# Nanobody mutations against a bacterial HD domain-containing protein

The target was a bacterial HD domain-containing protein, or possibly one domain of it.

Target sequence: MWSSLGKMIKNMSNQPLKKLVTDLYRRNKASLMKLPASLNMHYPYRSGYLEHILSMAKTGLRLAPHYNADSDLLLAGILLHGIGKVPELGDELVPDYSDEGHFIGHTVLGRDMVRESAAIIKDFPSDILSELEHMILCHEGAFESRFRSRPRTKEALLLQLLDNFDAKVAMFDRILREDSEEGDWTSRRNYFGTHLRKKPTDDDD

Starting nanobody, numbered sequentially along the chain: DVQLQASGGGSVQAGGSLRLSCVASQNIYGIILAGWYRQVPGSQRERVALIYRDITNYAGSVEGRFTISRDNAKNSIYLQMNNLKPEDSAVYYCRAFRFQIYWGQGTQVTVSS

Here is the predicted structure of the unmutated complex.
Amino acid sequence: MWSSLGKMIKNMSNQPLKKLVTDLYRRNKASLMKLPASLNMHYPYRSGYLEHILSMAKTGLRLAPHYNADSDLLLAGILLHGIGKVPELGDELVPDYSDEGHFIGHTVLGRDMVRESAAIIKDFPSDILSELEHMILCHEGAFESRFRSRPRTKEALLLQLLDNFDAKVAMFDRILREDSEEGDWTSRRNYFGTHLRKKPTDDDD
Amino acid sequence: DVQLQASGGGSVQAGGSLRLSCVASQNIYGIILAGWYRQVPGSQRERVALIYRDITNYAGSVEGRFTISRDNAKNSIYLQMNNLKPEDSAVYYCRAFRFQIYWGQGTQVTVSS
């Protein structure tokens, strides 16, 4: 997983974005390799975060040219949208919310990490920074009230939809793998609140 | 890359005051989140106070008695501890977050009854 992400980062054309992602991933490698994507929903296991990120990145690199989106910006957004989970979930062997996670949340923490890391990169383009911050802040609707968390760029929209798409399919697959119900349908005690169709196995005859 | 130096611990009678200081080894602007934690032997570290920009948060056991502050010009984070109780005796650690998490070395606080 780590080497695959490294190859994708190496192939980026936008040098400021490449530098930003490289710096943040190097500084946080040990934590990123341990993180779940969530505590109990999609990818809730060790290294689940990087598995989720890699899955999104593979799909996103196909979506960007198809929809005439900026591939490097979308990839940077994918790689960085959850970087705030590093301080949010702590560095313990069994992940749990840190106090920072309870008070601030990974969306705001991640935006701040990106802003601070960009500030030490010489001549980082301010428009690229603003677009990336927007992607991070609206990928889960991190702010409430009258300030919108709705995507206002194509790349922000793609990131939000892709994050949700990948998470839901992963949760669906996990429910099917973990189901103990007999027959062609799962228990309805799951995130989706309904019986899910199991794929047929080979009949034993 | 960033080192935190905590100081200001010591022994004090119940009801007394101490001020802890945490100084960053290099000038860093943009510490996103800072805080103080404490640990008694055999227990996990527990949050005492956090500061994010101008928003502060305190553990219920210290609220109203402790005040966290920061001075960005001096790269310092402070914990003013008033009306100290024997239960406050612990090793106190500062924590800062910018690009990653940094911990300071502890400073011992001992409150005698």

All structures and outcomes here were predicted by computer, and none was measured at the bench.

## F99L

The nanobody's Phe99, in CDR3, lay against the target's helical residues Arg27, Glu116, Ser117 and Ile120, with a backbone hydrogen bond to Asn28. The leucine mutant was predicted to bind much better and became the incumbent.

Leu99 kept these contacts except for Ile120. Elsewhere, the nanobody's Ile101 reached target Val86, while its Arg98 lost a salt bridge to Glu116. The loop may have settled differently, but the contacts do not explain so large a gain.

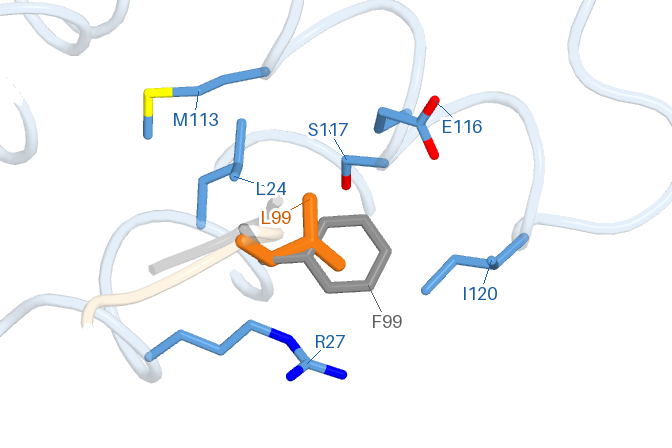
F99L near target Arg27, Glu116, Ser117 and Ile120, with the old side chain in gray, the new one in orange and target residues in blue. Each close-up shows one of several predicted models, with close polar atoms joined by dashes; the text goes by what most predictions agree on, which may be fewer bonds.

## Y52M

In CDR2, Tyr52 touched the target's Phe103, Ile104 and Leu109, and both contacted and hydrogen-bonded to Asp112. Methionine here was predicted to be very harmful. No reliable binding pose emerged, so I can only infer that a flexible, greasy chain could not replace a rigid ring bearing a hydroxyl.

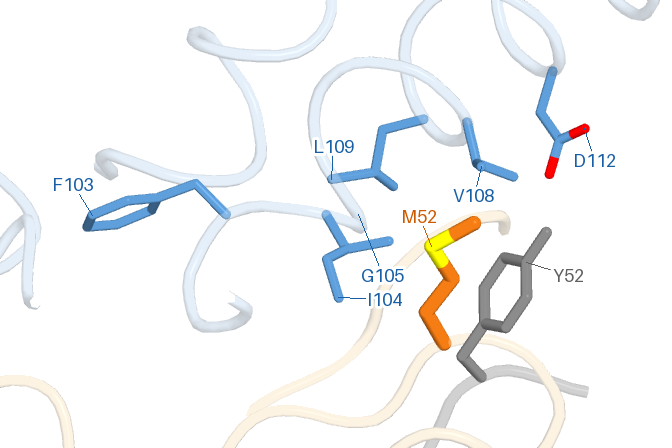
Y52M with target Phe103, Ile104, Leu109 and Asp112.

## F97L

Phe97, in CDR3, rested on the target's Pro87 and Met113. With leucine in its place, the nanobody was expected to be a stronger binder, and the incumbent now carried F99L/F97L. Leu97 had the same partners. Perhaps the smaller side chain fitted this hydrophobic spot more comfortably.

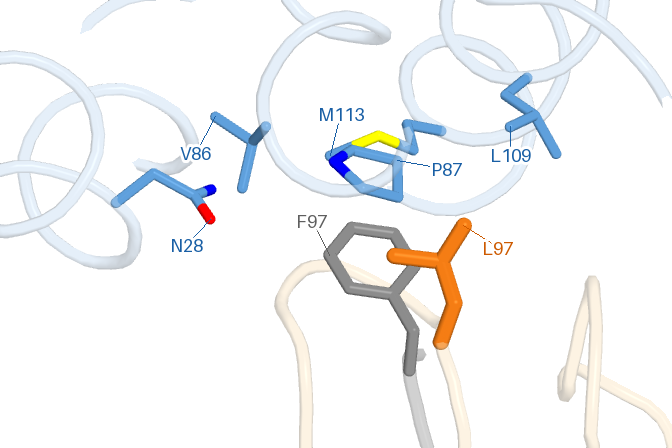
F97L beside target Pro87 and Met113.

## R98Y

In this incumbent, CDR3's Arg98 formed a salt bridge with target Glu116. Changing it to tyrosine was predicted to be harmless but no help, and arginine stayed.

Tyr98 leaned on Glu116 instead. The nanobody's Leu97 picked up target Leu109, and its Gln100 lost a hydrogen bond to target Arg27. Either the salt bridge contributed little or the new packing made up for it.

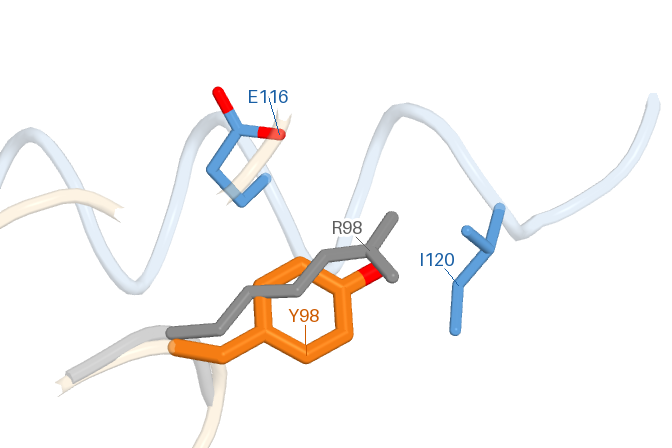
R98Y near target Glu116 and Ile120.

## T56V

Thr56, in CDR2, only grazed the target's Phe103. The valine mutant was predicted to bind about as well as the incumbent and was not kept. Val56 was just as marginal a contact, which probably explains why trading a hydroxyl for a methyl group mattered so little.

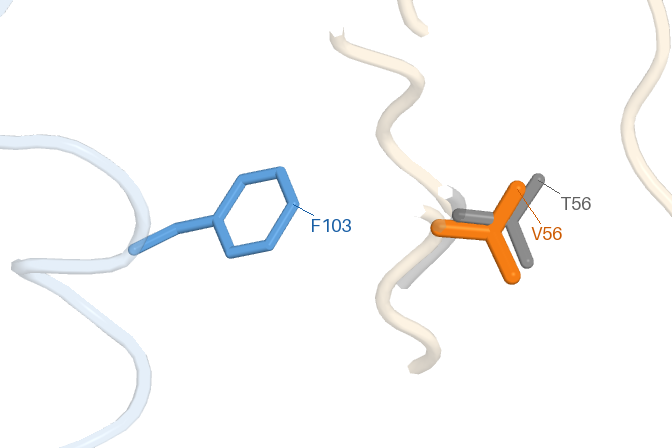
T56V and target Phe103.

## L33F

CDR1's Leu33 nestled against the target's Phe103 and Leu109. Phenylalanine at this position was expected to hurt badly.

Phe33 lay against target Glu100 and Ile104 instead. The framework's Tyr37 gained a hydrogen bond to target Asp99, while the nanobody's Gln100 lost its bond to Arg27. The ring may have been too bulky for leucine's niche, shifting the surrounding interface.

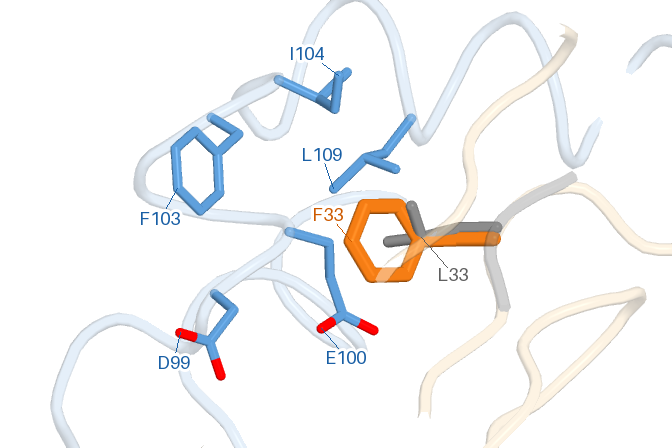
L33F among target Glu100, Phe103, Ile104 and Leu109.

## I32A

Next door in CDR1, Ile32 sat on the target's Asp112, Met113 and Glu116, which span a turn of helix. The alanine mutant was expected to be a far weaker binder, and it could not be placed on the target with confidence. A lone methyl group presumably left too much of that helix face uncovered.

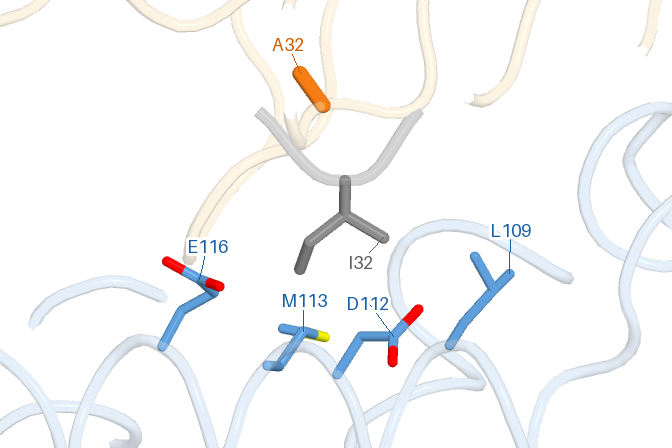
I32A at target Asp112, Met113 and Glu116.

## R53K

Arg53, in CDR2, made a salt bridge to target Asp112 but also came close to the positively charged Arg111. Lysine left predicted binding essentially unchanged, so the incumbent stood. Lys53 made no persistent contact with the target, and losing the attraction may have been offset by losing the repulsion.

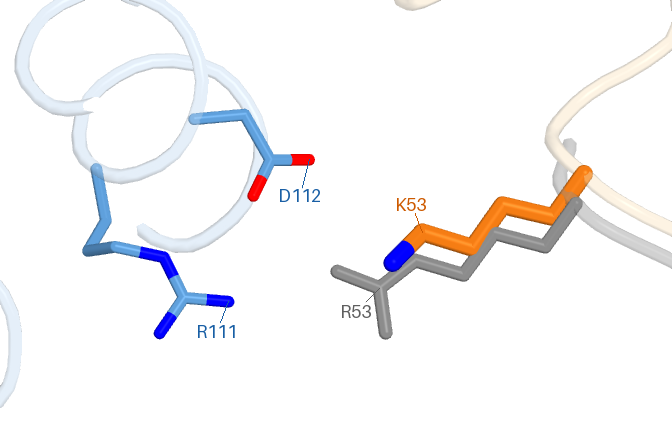
R53K near target Arg111 and Asp112.

## L99Y

In the incumbent, Leu99 touched the target's Arg27, Glu116, Ser117 and Ile120, and its backbone bonded to Asn28. Tyrosine was expected neither to help nor to hurt, and leucine was retained.

Tyr99 preserved all those contacts. The nanobody's Arg98 gained packing against Glu116, and its Gln100 let go of Arg27. The site apparently had room for a ring, so the earlier benefit of F99L cannot be put down simply to size.

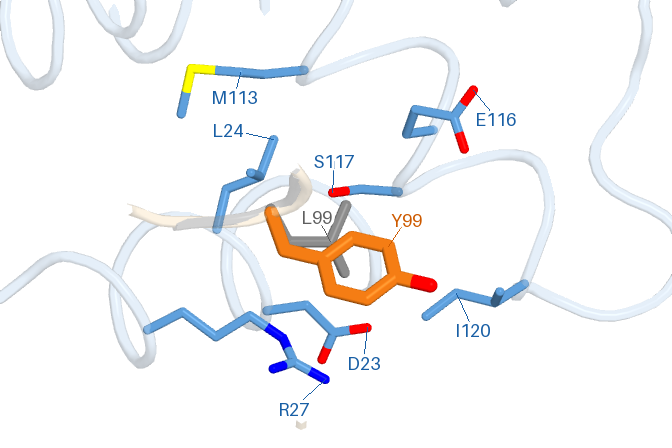
L99Y among target Arg27, Glu116, Ser117 and Ile120.

## Y52N

The nanobody's Tyr52 lay against target Phe103, Ile104 and Asp112, hydrogen-bonding to the aspartate. With asparagine there, the design was predicted to bind far worse.

Asn52 still touched Phe103 and Ile104 but lost Asp112 entirely. The nanobody's Arg53 moved away from target Arg111, though that evidently did not compensate. Asparagine can donate hydrogen bonds, but it was probably too short to reach the aspartate.

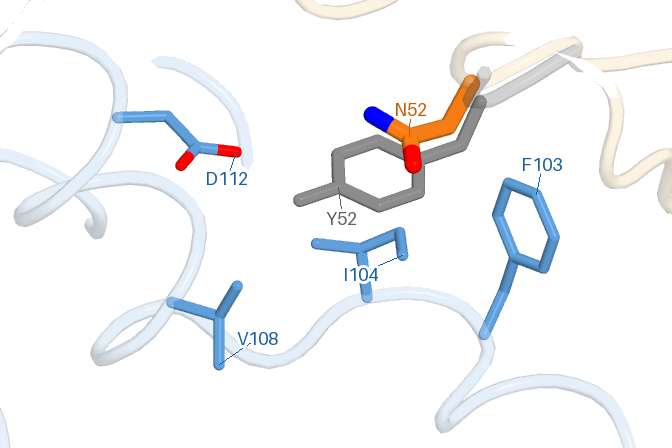
Y52N with target Phe103, Ile104 and Asp112.

## L99E

This mutation put an acid in place of Leu99, whose side chain contacted the target's Arg27, Glu116, Ser117 and Ile120. It was predicted to be harmful.

Glu99 formed a salt bridge with Arg27 and kept the backbone bond to Asn28, but gave up Glu116, Ser117 and Ile120. As with tyrosine, the nanobody's Arg98 packed against Glu116 and its Gln100 lost Arg27. The ion pair seemed a poor trade for the lost packing, and the target's Glu116 may have repelled the new charge.

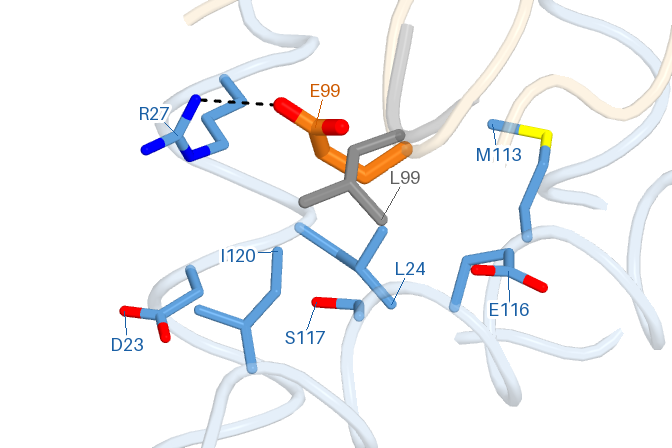
L99E among target Arg27, Glu116, Ser117 and Ile120.

## L33K

Lysine replaced Leu33, the CDR1 residue lying on the target's Phe103 and Leu109. A much weaker binder was expected from this change. Lys33 merely brushed Leu109, and the nanobody's Ile101 lost target Val86. Taken with L33F, this suggested that the hydrophobic niche called for both leucine's size and its lack of charge.

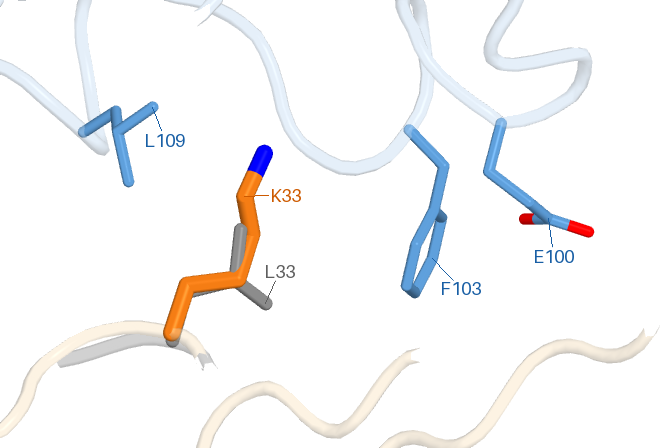
L33K near target Glu100, Phe103 and Leu109.

## R95E

Arg95, at the base of CDR3, made only glancing contact with target Pro87. Reversing its charge was predicted to be severely harmful. Glu95 ended up near the target's Asp91, so repulsion between acids was a likely cause. A residue can matter through its charge even when it makes little direct contact.

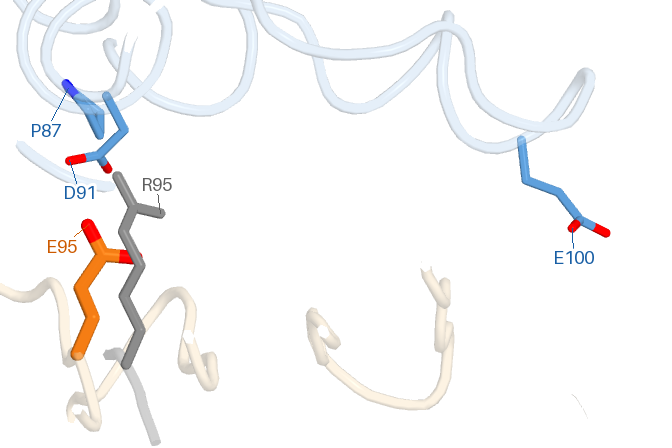
R95E near target Pro87, Asp91 and Glu100.

## Y52G

Glycine removed the side chain of Tyr52, which had touched the target's Phe103 and Ile104 and hydrogen-bonded to Asp112. Predicted binding was far worse than for the incumbent.

Gly52 had no lasting contact, and the interface rearranged. The nanobody's Arg53 left target Arg111 and paired with Glu116, its Arg98 packed against Glu116, its Leu99 reached Leu24, and its Gln100 lost Arg27. The new contacts apparently could not stand in for the tyrosine as an anchor.

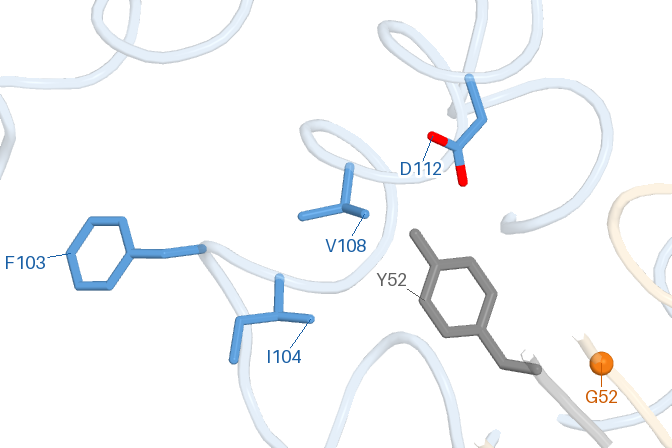
Y52G with target Phe103, Ile104 and Asp112.

## I32H

Histidine was tried in place of CDR1's Ile32, which covered the target's Asp112, Met113 and Glu116. This mutation was expected to hurt greatly. His32 stayed against both acids and even hydrogen-bonded to Glu116, but it lost Met113. Together with I32A, that pointed to hydrophobic packing on the methionine as the main job of this position.

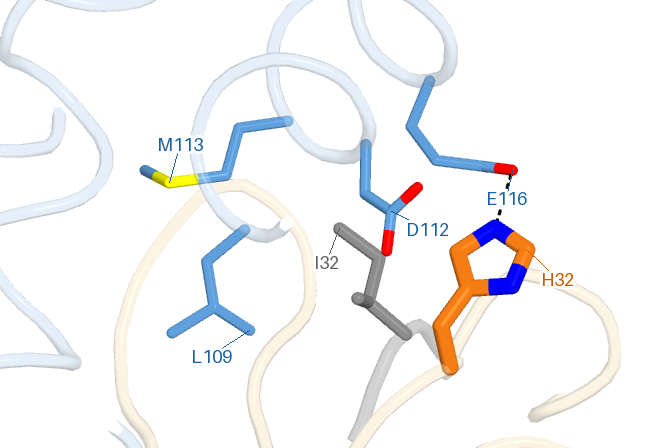
I32H at target Asp112, Met113 and Glu116.

## N57V

Asn57, in CDR2, lay against the target's Phe103. Valine was predicted to make no real difference and was not carried forward. Val57 touched target Glu100 instead, suggesting that this position could exchange one modest contact for another at little cost.

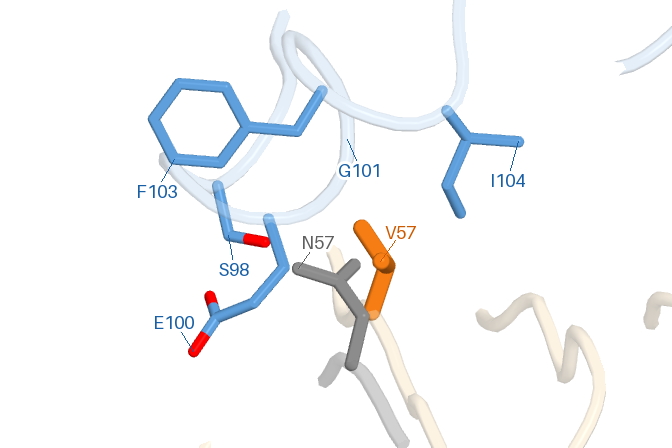
N57V near target Glu100, Phe103 and Ile104.

## I55L

CDR2's Ile55 also rested on target Phe103. The leucine mutant was predicted to bind better and replaced the incumbent. Leu55 only skimmed target Ile104, so the contacts do not account for the gain. Moving the side-chain branch farther from the backbone might have eased the loop, but that is conjecture.

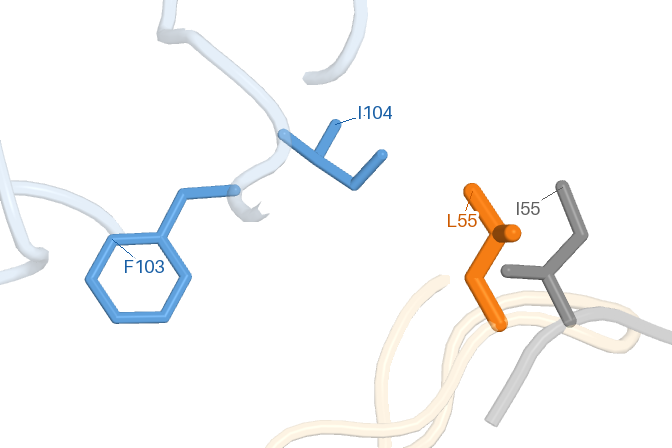
I55L beside target Phe103 and Ile104.

## The F99L/F97L/I55L nanobody

The best design carried F99L/F97L/I55L. It was predicted to bind far better than the starting nanobody, and its interface was modelled with confidence.

Final sequence: DVQLQASGGGSVQAGGSLRLSCVASQNIYGIILAGWYRQVPGSQRERVALIYRDLTNYAGSVEGRFTISRDNAKNSIYLQMNNLKPEDSAVYYCRALRLQIYWGQGTQVTVSS

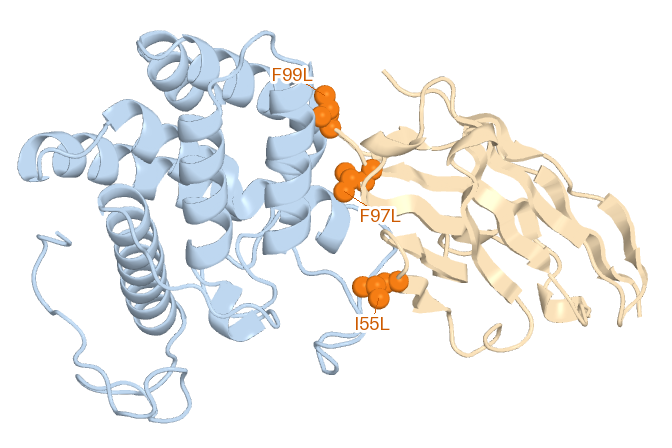
The whole final complex, with the target in pale blue, the nanobody in pale orange and the side chains that differ from the start as orange spheres.

## What this target wants from a binder

The predictions favored medium-sized aliphatic side chains on the target's hydrophobic surface: the nanobody's Ile32 on Met113, its Leu33 on Leu109, and its Leu97 across Pro87, Leu109 and Met113. They also favored tyrosine at nanobody position 52, where it combined packing against target Ile104 and Leu109 with a hydrogen bond to Asp112. Every replacement tried at 32, 33 or 52 carried a large predicted cost.

At nanobody position 99, leucine or tyrosine suited the patch formed by target Arg27, Glu116, Ser117 and Ile120, and leucine was preferred to isoleucine at 55. Arginine was worth keeping at 95, where in the final model it hydrogen-bonded to the backbone of target Pro87. Positions 53, 56, 57 and 98 each tolerated the substitution tried, without gain.

The predictions argued against an acid at nanobody position 95 or 99, a bulky ring or positive charge at 33, and a tiny or polar side chain at 32. Above all, they discouraged giving up hydrophobic packing for a new hydrogen bond or salt bridge.